The target is an S-layer homology domain-containing protein from the Bacillus cereus group: MTGSKLNVYGDGRFGFGDNVTRGQVALLISRYLNLGDVQGSPMFTDTKGDMFEKDIEKVGCMGIMVGDGTGEFRPKDTLTRYEMAAVMKKAFNLETQSNENYVDVPKEHWPYDYTRILYGNKISIGVGKGKFAGDAVVKREQYVQFLYNQMIRKA

The starting binder is a 119-residue nanobody: QVQLQESGGGLVQAGGSLRLSCAASGTAVSILIMGWYRQAPGKQREWVAGIDRDGKPTYADFVKGRFTISRDNAKNTVFLQMNSLKPEDTAVYYCNREPDKDGIVFGPWGKGTQVTVSS

The predicted pose of the binder on its target:
């Protein structure tokens, strides 16, 4: 039992400060978007028997999370905040709203446009002092905050 | 399956140089966007340099002018030439494919290669 007071999924094994896995991201995105069942052969070679197998196939089919290019999804791996920014952009079809960005994202670095999109859509307030801390592994409370901020912006 | 292996780290005096290698198998590096990252003890992994499919390099500000990323397609290898090394460059260095606009994400992180810069 963790000492965390935040338990987003009602699972006592996960709490505040715990890392989120790629499979858990697929689950919540798939359910939030109410994605339909997919047809055809499995998209990934490493998801058979995973508790989130169907959700992973749904996000993969939609192009939201397409794996690492080798045919693997890696459902138990963590992901960085930069990677989560890309997932948010694709899942919610976010568009650039501002030329401003977090101060710690170099213009030539691959996530620059993704974090600029999150910044302008107010998906993340960052980690203080205008920073995104994109190379950090996503914690459970941060993931919840991203989705919450997306939900309220559509309201 | 794409596999990447880092090598070339070691112990070097401040002001010295090292050349890191990222040998790829299972795909041609020329079709990937590749990056070097580093992680010092107690710190988060941070981006150092990248090279796109056209071979155009990019660099973090803290290494600009001192490090050079390059790619040798015949050897299927990406290199990081590190000059004018400082003690603060001490870290484990990793290579990986970079995420792209088509939704491809990082591959698995390898063990990396240790760079230690003594003063």
């Amino acid at each position: 039992m963790t000492g965390s007071k935040l338990n987003v999924y009602g699972d006592g094994r996960f709490g505040f400060g715990d890392n989120v896995t790629r499979g858990q991201v697929a689950l919540l995105i798939s359910r939030y978007l109410n994605l339909g069942d997919v047809q055809g052969s499995p998209m990934f070679t490493d998801t058979k028997g995973d508790m989130f197998e169907k959700d992973i196939e749904k996000v993969g089919c939609m192009g939201i999370m397409v794996g690492d290019g080798t045919g693997e999804f890696r459902p138990k791996d963590t992901l960085t905040r930069y990677e989560m920014a890309a997932v948010m952009k694709k899942a919610f079809n976010l568009e650039t709203q501002s030329n401003e960005n977090y101060v710690d994202v170099p213009k030539e670095h691959w996530p620059y446009d993704y974090t600029r999109i999150l910044y302008g859509n107010k998906i993340s307030i960052g980690v203080g002092k205008g920073k995104f801390a994109g190379d950090a592994v996503v914690k459970r409370e941060q993931y919840v905050q991203f989705l919450y901020n997306q939900m309220i912006r559509k309201a | 399956q794409v596999q990447l292996q880092e090598s070339g780290g070691g112990l070097v005096q401040a002001g010295g140089s090292l050349r890191l290698s990222c040998a790829a198998s299972g795909t041609a590096v020329s079709i990937l966007i590749m990056g070097w990252y580093r992680q010092a003890p107690g710190k988060q992994r941070e981006w150092v340099a990248g090279i796109d499919r056209d071979g155009k390099p990019t660099y973090a500000d803290f290494v600009k002018g001192r490090f050079t990323i390059s790619r040798d397609n015949a050897k299927n290898t990406v290199f990081l030439q590190m000059n004018s090394l400082k003690p603060e460059d001490t870290a484990v260095y990793y290579c990986n494919r970079e995420p792209d606009k088509d939704g491809i994400v990082f591959g698995p992180w390898g063990k990396g290669t240790q760079v230690t810069v003594s003063s």

The site combines target helix residues, including Glu83 and Lys90, with loops that carry Val66 through Thr70, Arg74, and Pro106 through Trp110. The nanobody starts with its third complementarity-determining region (CDR3) lying against the Val66 loop and Trp110, while its framework and CDR2 touch the target around Pro106, Glu108 and Ala136. Residues are numbered sequentially along each chain, without an antibody numbering scheme.

Every structure and change in binding described here is a computer prediction, not a measurement. Each variant is built on the current lead, the best design so far, and compared with it.

## Positions 102 and 104

What happens when the binder's CDR3 takes Asp102Met and Ile104Gln together? Computed binding goes down, and the starting design remains the lead. Asp102 only grazes target Val66 and Lys90, whereas Ile104 rests against Val66, Asp68 and Gly69. Polar glutamine may be a poor substitute for that hydrophobic contact, but the variant has no reliable docked structure, and the two changes cannot be separated.

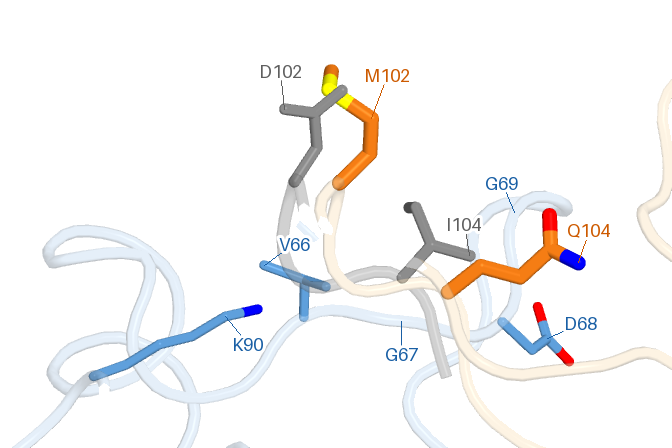
Asp102Met and Ile104Gln near target Val66, Asp68, Gly69 and Lys90, with old side chains gray, new ones orange and target residues blue. Each close-up shows one of several predicted models, with close polar atoms joined by dashes; the discussion ignores those that don't recur across predictions.

## Positions 98 and 105

How does the binder respond to Glu98Asp with Val105Leu? The modelled interface improves, and both changes enter the lead. The shorter Asp98 still touches target Trp110 but loses glutamate's hydrogen bond to it. Leu105 keeps the backbone hydrogen bond to target Gly67, and its packing shifts from Gly67 and Asp68 to Arg22, Glu83 and Val87.

New hydrogen bonds also join binder Trp47 to target His109, the Gly103 backbone to that of target Val66, and the Gly107 backbone to target Arg74. Leucine's longer reach plausibly helps seat the loop, though either change could be responsible.

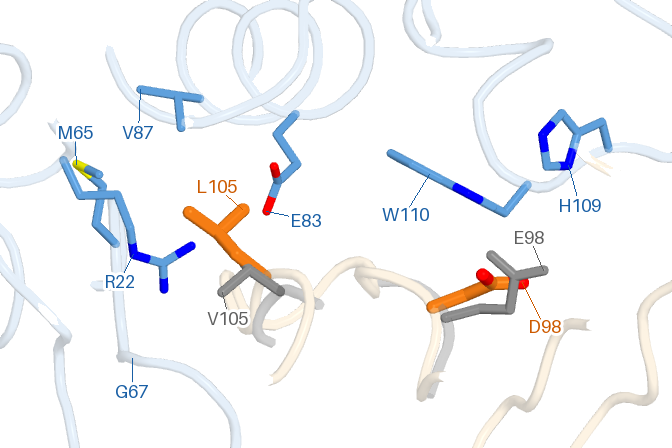
Glu98Asp and Val105Leu with target Arg22, Gly67, Glu83, Val87 and Trp110.

## Position 108

What does Pro108Ile do in the binder? The predicted effect is strongly negative. Pro108 lies against target Arg74, and with isoleucine the model cannot place the nanobody with confidence. Both residues are nonpolar, so the loss may be proline's ring, which restricts the backbone at this end of CDR3.

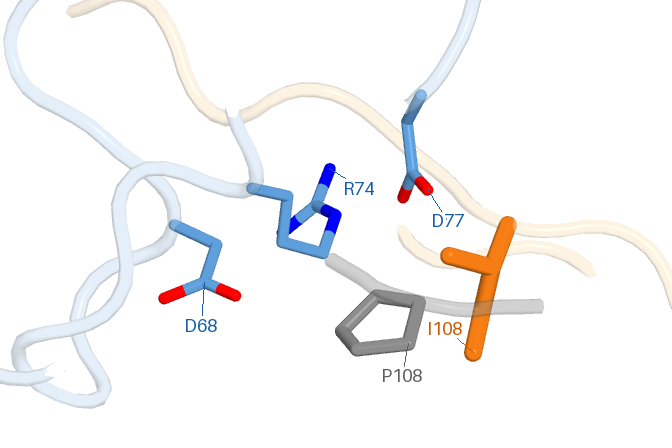
Pro108Ile near target Asp68, Arg74 and Asp77.

## Positions 97 and 105

What about the binder changes Arg97Leu and Leu105Ile? Computed binding falls sharply, leaving no dependable pose. Leucine cannot reproduce the hydrogen bond from Arg97 to the backbone of target Asp68. Isoleucine branches closer to the backbone than Leu105 and may fit less well against target Arg22, Glu83 and Val87. Either change, or both, could account for the drop.

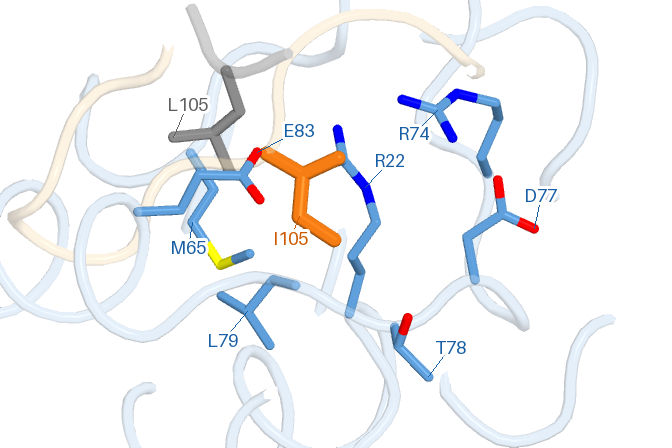
Leu105Ile, laid onto the lead's pose, near target Arg22, Met65 and Glu83.

## Position 103

How does the binder fare with Gly103Asp? The modelled interface deteriorates badly, and the nanobody's position becomes uncertain. Gly103 forms a main-chain hydrogen bond with target Val66. Glycine takes up little room and allows backbone angles that other residues resist, so aspartate may crowd or reshape this close approach.

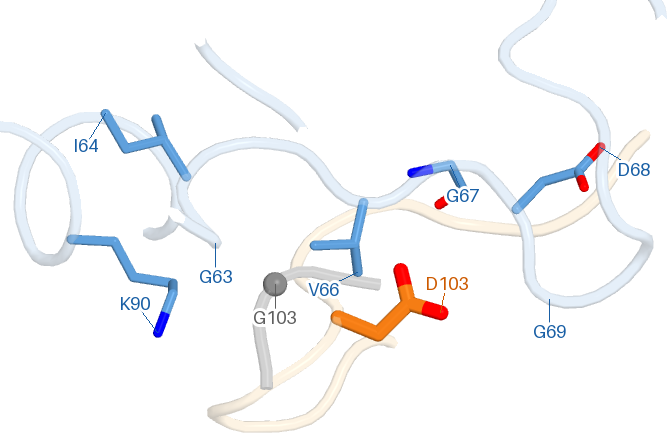
Gly103Asp, laid onto the lead's pose, near target Val66, Gly67 and Lys90.

## Position 99

What follows from Pro99Met in the binder? The predicted effect is heavily negative, with no convincing docked arrangement. Pro99 sits against target Trp110, and proline rings often pair well with aromatic faces. Flexible methionine probably gives up both that fit and a restraint on the loop's shape.

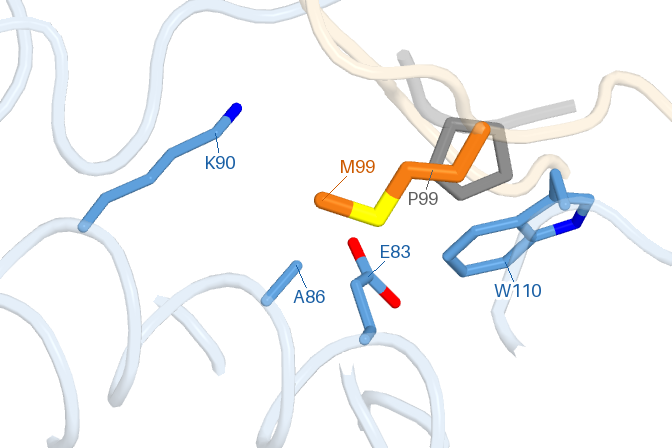
Pro99Met with target Glu83, Ala86, Lys90 and Trp110.

## Position 98

What if binder position 98 changes again, through Asp98Ser? Computed binding goes up, and this variant becomes the current lead. Serine touches target Trp110 just as aspartate does. Elsewhere, the backbone of binder Phe106 gains a hydrogen bond to target Arg22, while binder Arg97 loses its bond to target Asp68. A small, neutral residue may be easier to bury beside tryptophan than a charged one, though the local contacts do not settle the reason.

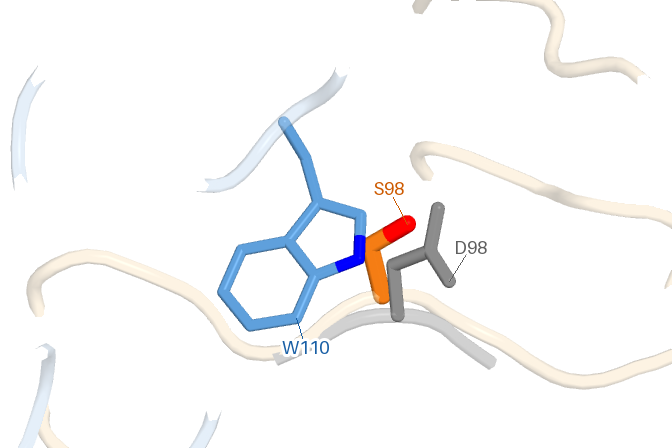
Asp98Ser beside target Trp110.

## Position 106

What does the extra hydroxyl of Phe106Tyr do to the binder? The predicted effect is positive, and tyrosine joins the lead. Like phenylalanine, it packs against target Glu83 and Trp110 while its backbone hydrogen-bonds to Arg22, Arg74 and Glu83. It adds contact with Thr80 and a hydrogen bond to Trp110, which suggests that this spot suits an aromatic ring with a polar tip.

The surroundings shift too. Binder Tyr37 and Trp47 gain packing with target His109 and Glu108, respectively, while Trp47 loses its backbone bond to target Asp135 and binder Leu105 leaves target Val87.

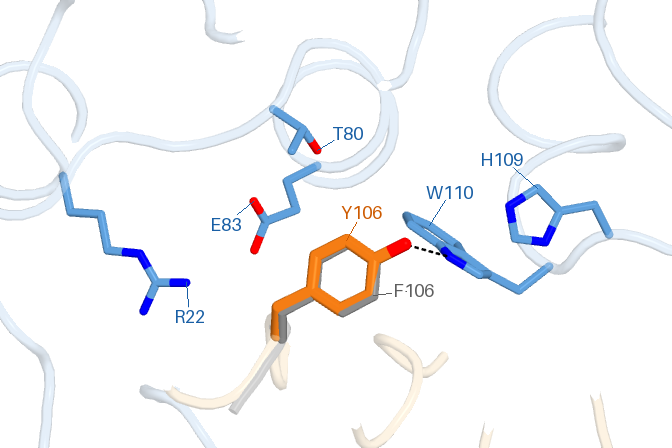
Phe106Tyr among target Arg22, Thr80, Glu83, His109 and Trp110.

## Position 103 with leucine

How does a nonpolar change, Gly103Leu, play out in the binder? Computed binding drops steeply. The main-chain bond to target Val66 disappears, and leucine merely brushes Val66, Gly67 and Lys90. Binder Leu105 gains contact with target Gly67, but Ile104 pulls away from target Val66 and Gly69, and Ser98 from target Trp110. Taken with the aspartate variant, this suggests that a side chain here disturbs the loop, whether charged or not.

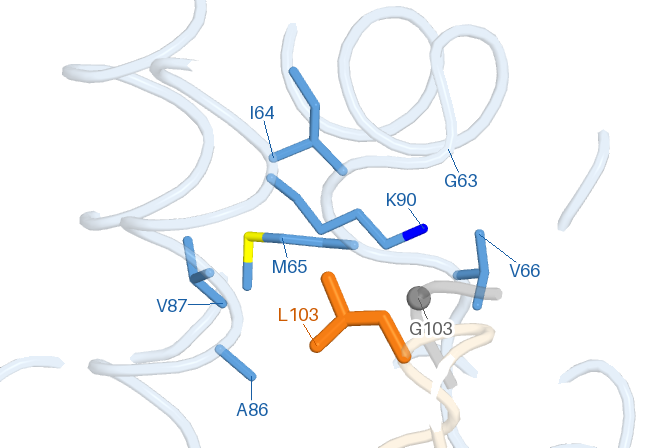
Gly103Leu near target Met65, Val66, Val87 and Lys90.

## Position 107

What comes of Gly107Tyr in the binder? The modelled interface deteriorates severely, and no trustworthy pose emerges. In the current lead, Gly107 makes only glancing contact with target Asp68 and Arg74. That need not mean there is free space: a large ring may collide with the target or displace the binder's neighboring Tyr106.

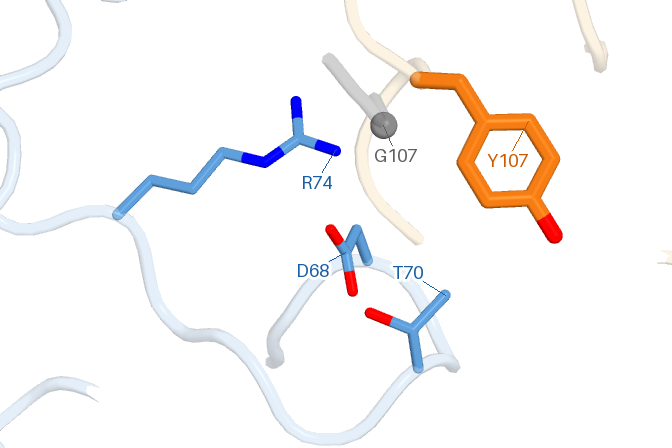
Gly107Tyr near target Asp68, Thr70 and Arg74.

## Positions 99 and 107

What happens when the binder carries both Pro99Val and Gly107Trp? Computed binding goes down a long way, and the docking is unreliable. Valine removes the proline ring that meets target Trp110, while tryptophan adds bulk near target Asp68 and Arg74. The result agrees with the earlier single changes at both positions, without showing which matters more.

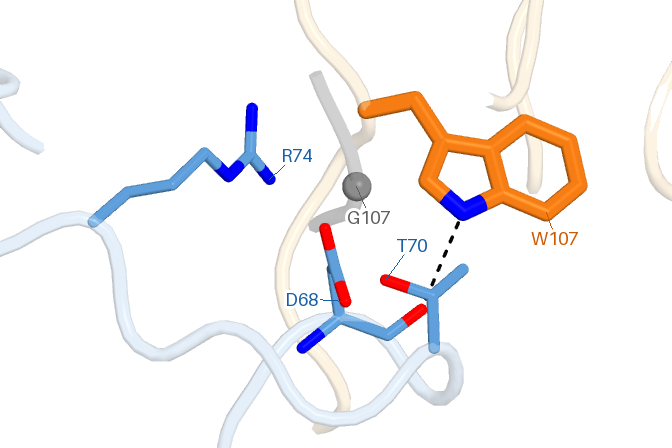
Gly107Trp near target Asp68, Thr70 and Arg74.

## Position 105

What is the effect of Leu105Gly on the binder? It is predicted to be strongly negative. Glycine keeps the backbone bond to target Gly67 but loses leucine's packing against Arg22 and Glu83. Binder Tyr106 also loses its backbone bonds to those same residues, and binder Pro108 parts from target Arg74. The leucine side chain therefore appears to brace its neighbors as well as making contacts of its own.

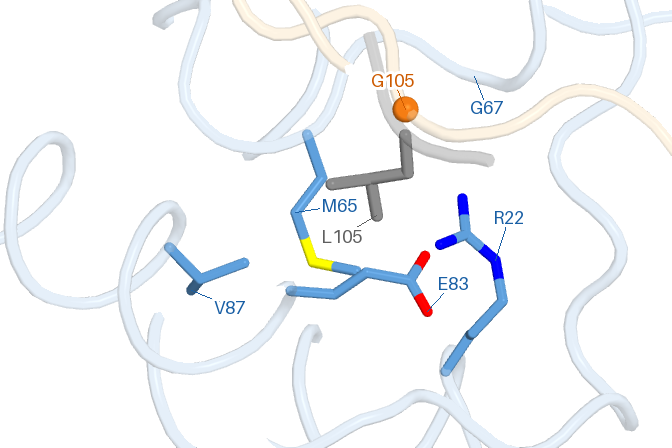
Leu105Gly with target Arg22, Met65, Gly67, Glu83 and Val87.

## Positions 98 and 101

Where do Ser98Ile and Lys101Asp take the binder? The modelled interface deteriorates markedly. Ile98 still touches target Trp110, but Asp101 lacks the backbone hydrogen bond that Lys101 makes to target Lys90, and only skims Val66, Lys90 and Tyr114.

Binder Gly103 loses its bond to target Val66, and Ile104 exchanges contact with target Asp68 and Gly69 for Val87 and a backbone bond to Gly67. Binder Gln1 also gains a bond to target Glu72. The loop seems to settle differently, and neither change can be singled out as the cause.

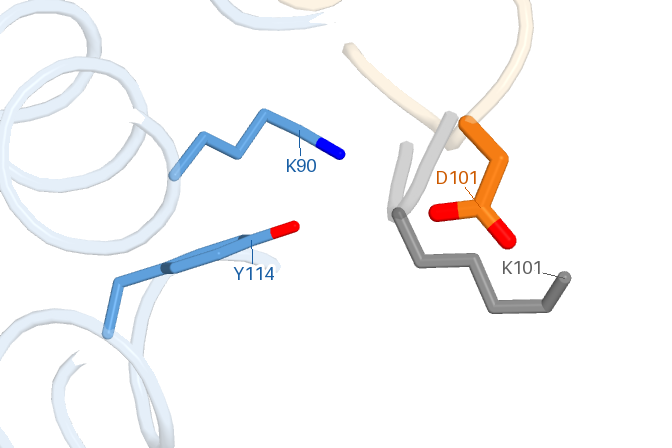
Lys101Asp near target Lys90 and Tyr114.

## Position 106 with leucine

What does Tyr106Leu mean for the binder? Computed binding plunges, and the model finds no secure placement. Leucine is hydrophobic, but it lacks the flat ring and hydroxyl with which tyrosine engages target Thr80, Glu83 and Trp110. Since phenylalanine also supports a bound pose, the ring is probably the greater loss.

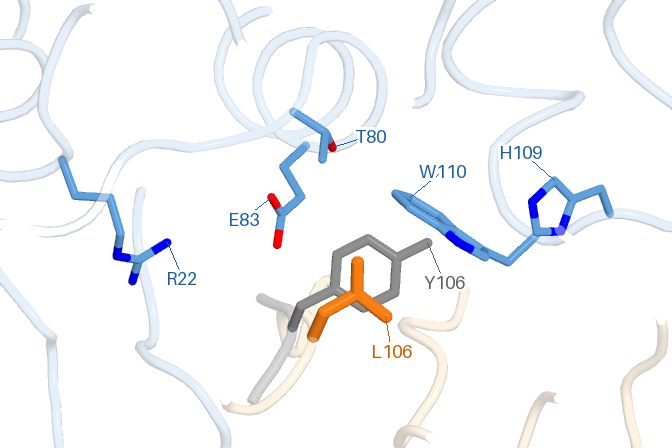
Tyr106Leu among target Arg22, Thr80, Glu83, His109 and Trp110.

## Positions 106 and 108

How do Tyr106Gln and Pro108Leu act together in the binder? The predicted effect is again strongly negative, with the pose left in doubt. Glutamine can form hydrogen bonds but offers target Trp110 no aromatic surface, and leucine replaces the rigid proline beside target Arg74. Both losses may contribute, but this pairing cannot apportion them.

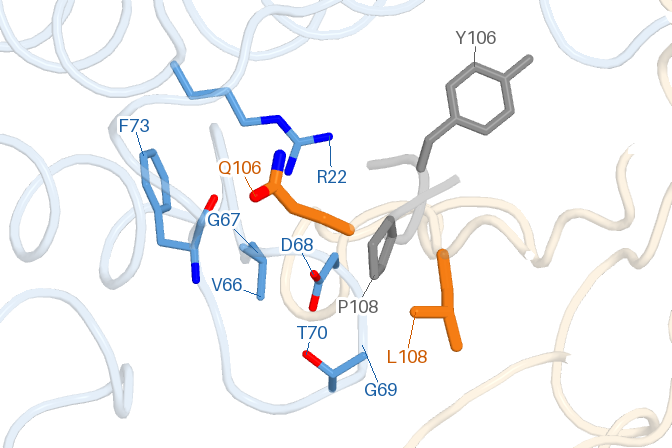
Tyr106Gln and Pro108Leu, laid onto the lead's pose, with target Arg22 and the Val66 to Thr70 loop.

## Position 100

What does the charge reversal Asp100Arg do to the binder? Computed binding goes down substantially. Both residues only brush target Tyr114. Elsewhere, binder Arg97 gains a salt bridge to target Asp68, and binder Trp47 loses contact with target Glu108. These contacts do not explain so large a drop, although aspartate may help shape CDR3 itself.

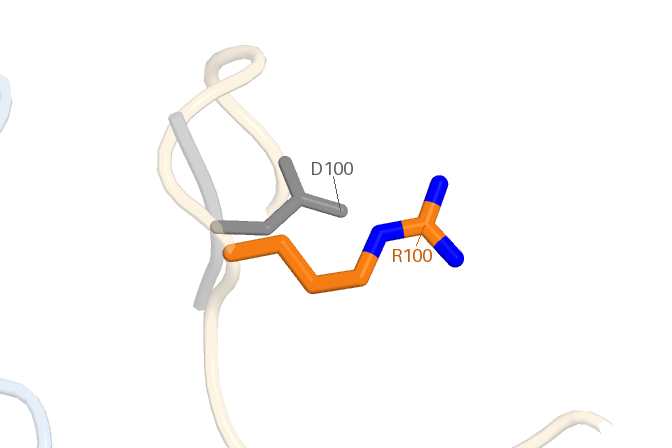
Asp100Arg, with no target residue close enough to be drawn.

## The resulting design and the target's preferences

The best design is the Phe106Tyr variant, which differs from the start by Glu98Ser, Val105Leu and Phe106Tyr. Its computed binding is far better than the starting nanobody's, and its interface is predicted with confidence.

Its sequence is: QVQLQESGGGLVQAGGSLRLSCAASGTAVSILIMGWYRQAPGKQREWVAGIDRDGKPTYADFVKGRFTISRDNAKNTVFLQMNSLKPEDTAVYYCNRSPDKDGILYGPWGKGTQVTVSS

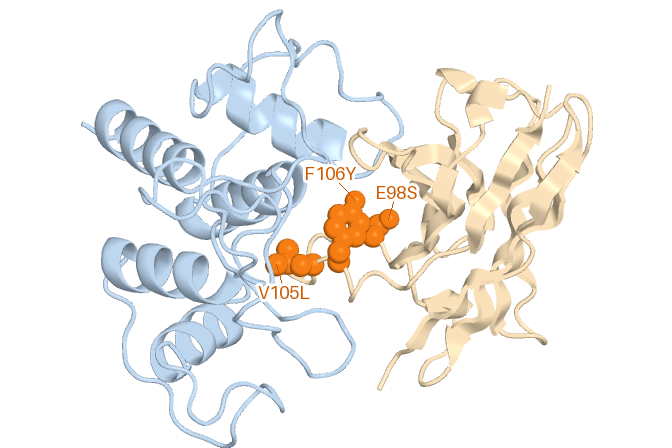
The final complex, with the target pale blue, the binder pale orange and the side chains that differ from the start as orange spheres.

The predictions favor a CDR3 that pairs its backbone with target Val66 and Gly67, through binder Gly103 and Leu105, with hydrophobic Ile104 packed between them against the same target loop. They favor leucine at binder position 105, against target Arg22 and Glu83, and an aromatic residue at 106, preferably tyrosine, which both packs against and hydrogen-bonds to target Trp110. Small, neutral Ser98 and rigid Pro99 also meet that tryptophan, while binder Pro108 rests on target Arg74. Binder Tyr37, Trp47 and Thr58 add contacts around target Glu108 and His109, though none is varied here.

The predictions argue against adding bulk at binder Gly103 or Gly107, replacing Pro99 or Pro108, removing the side chain at 105 or the ring at 106, and putting arginine at 100. Above all, they favor keeping the loop's apparent shape while refining the side chains that already face the target.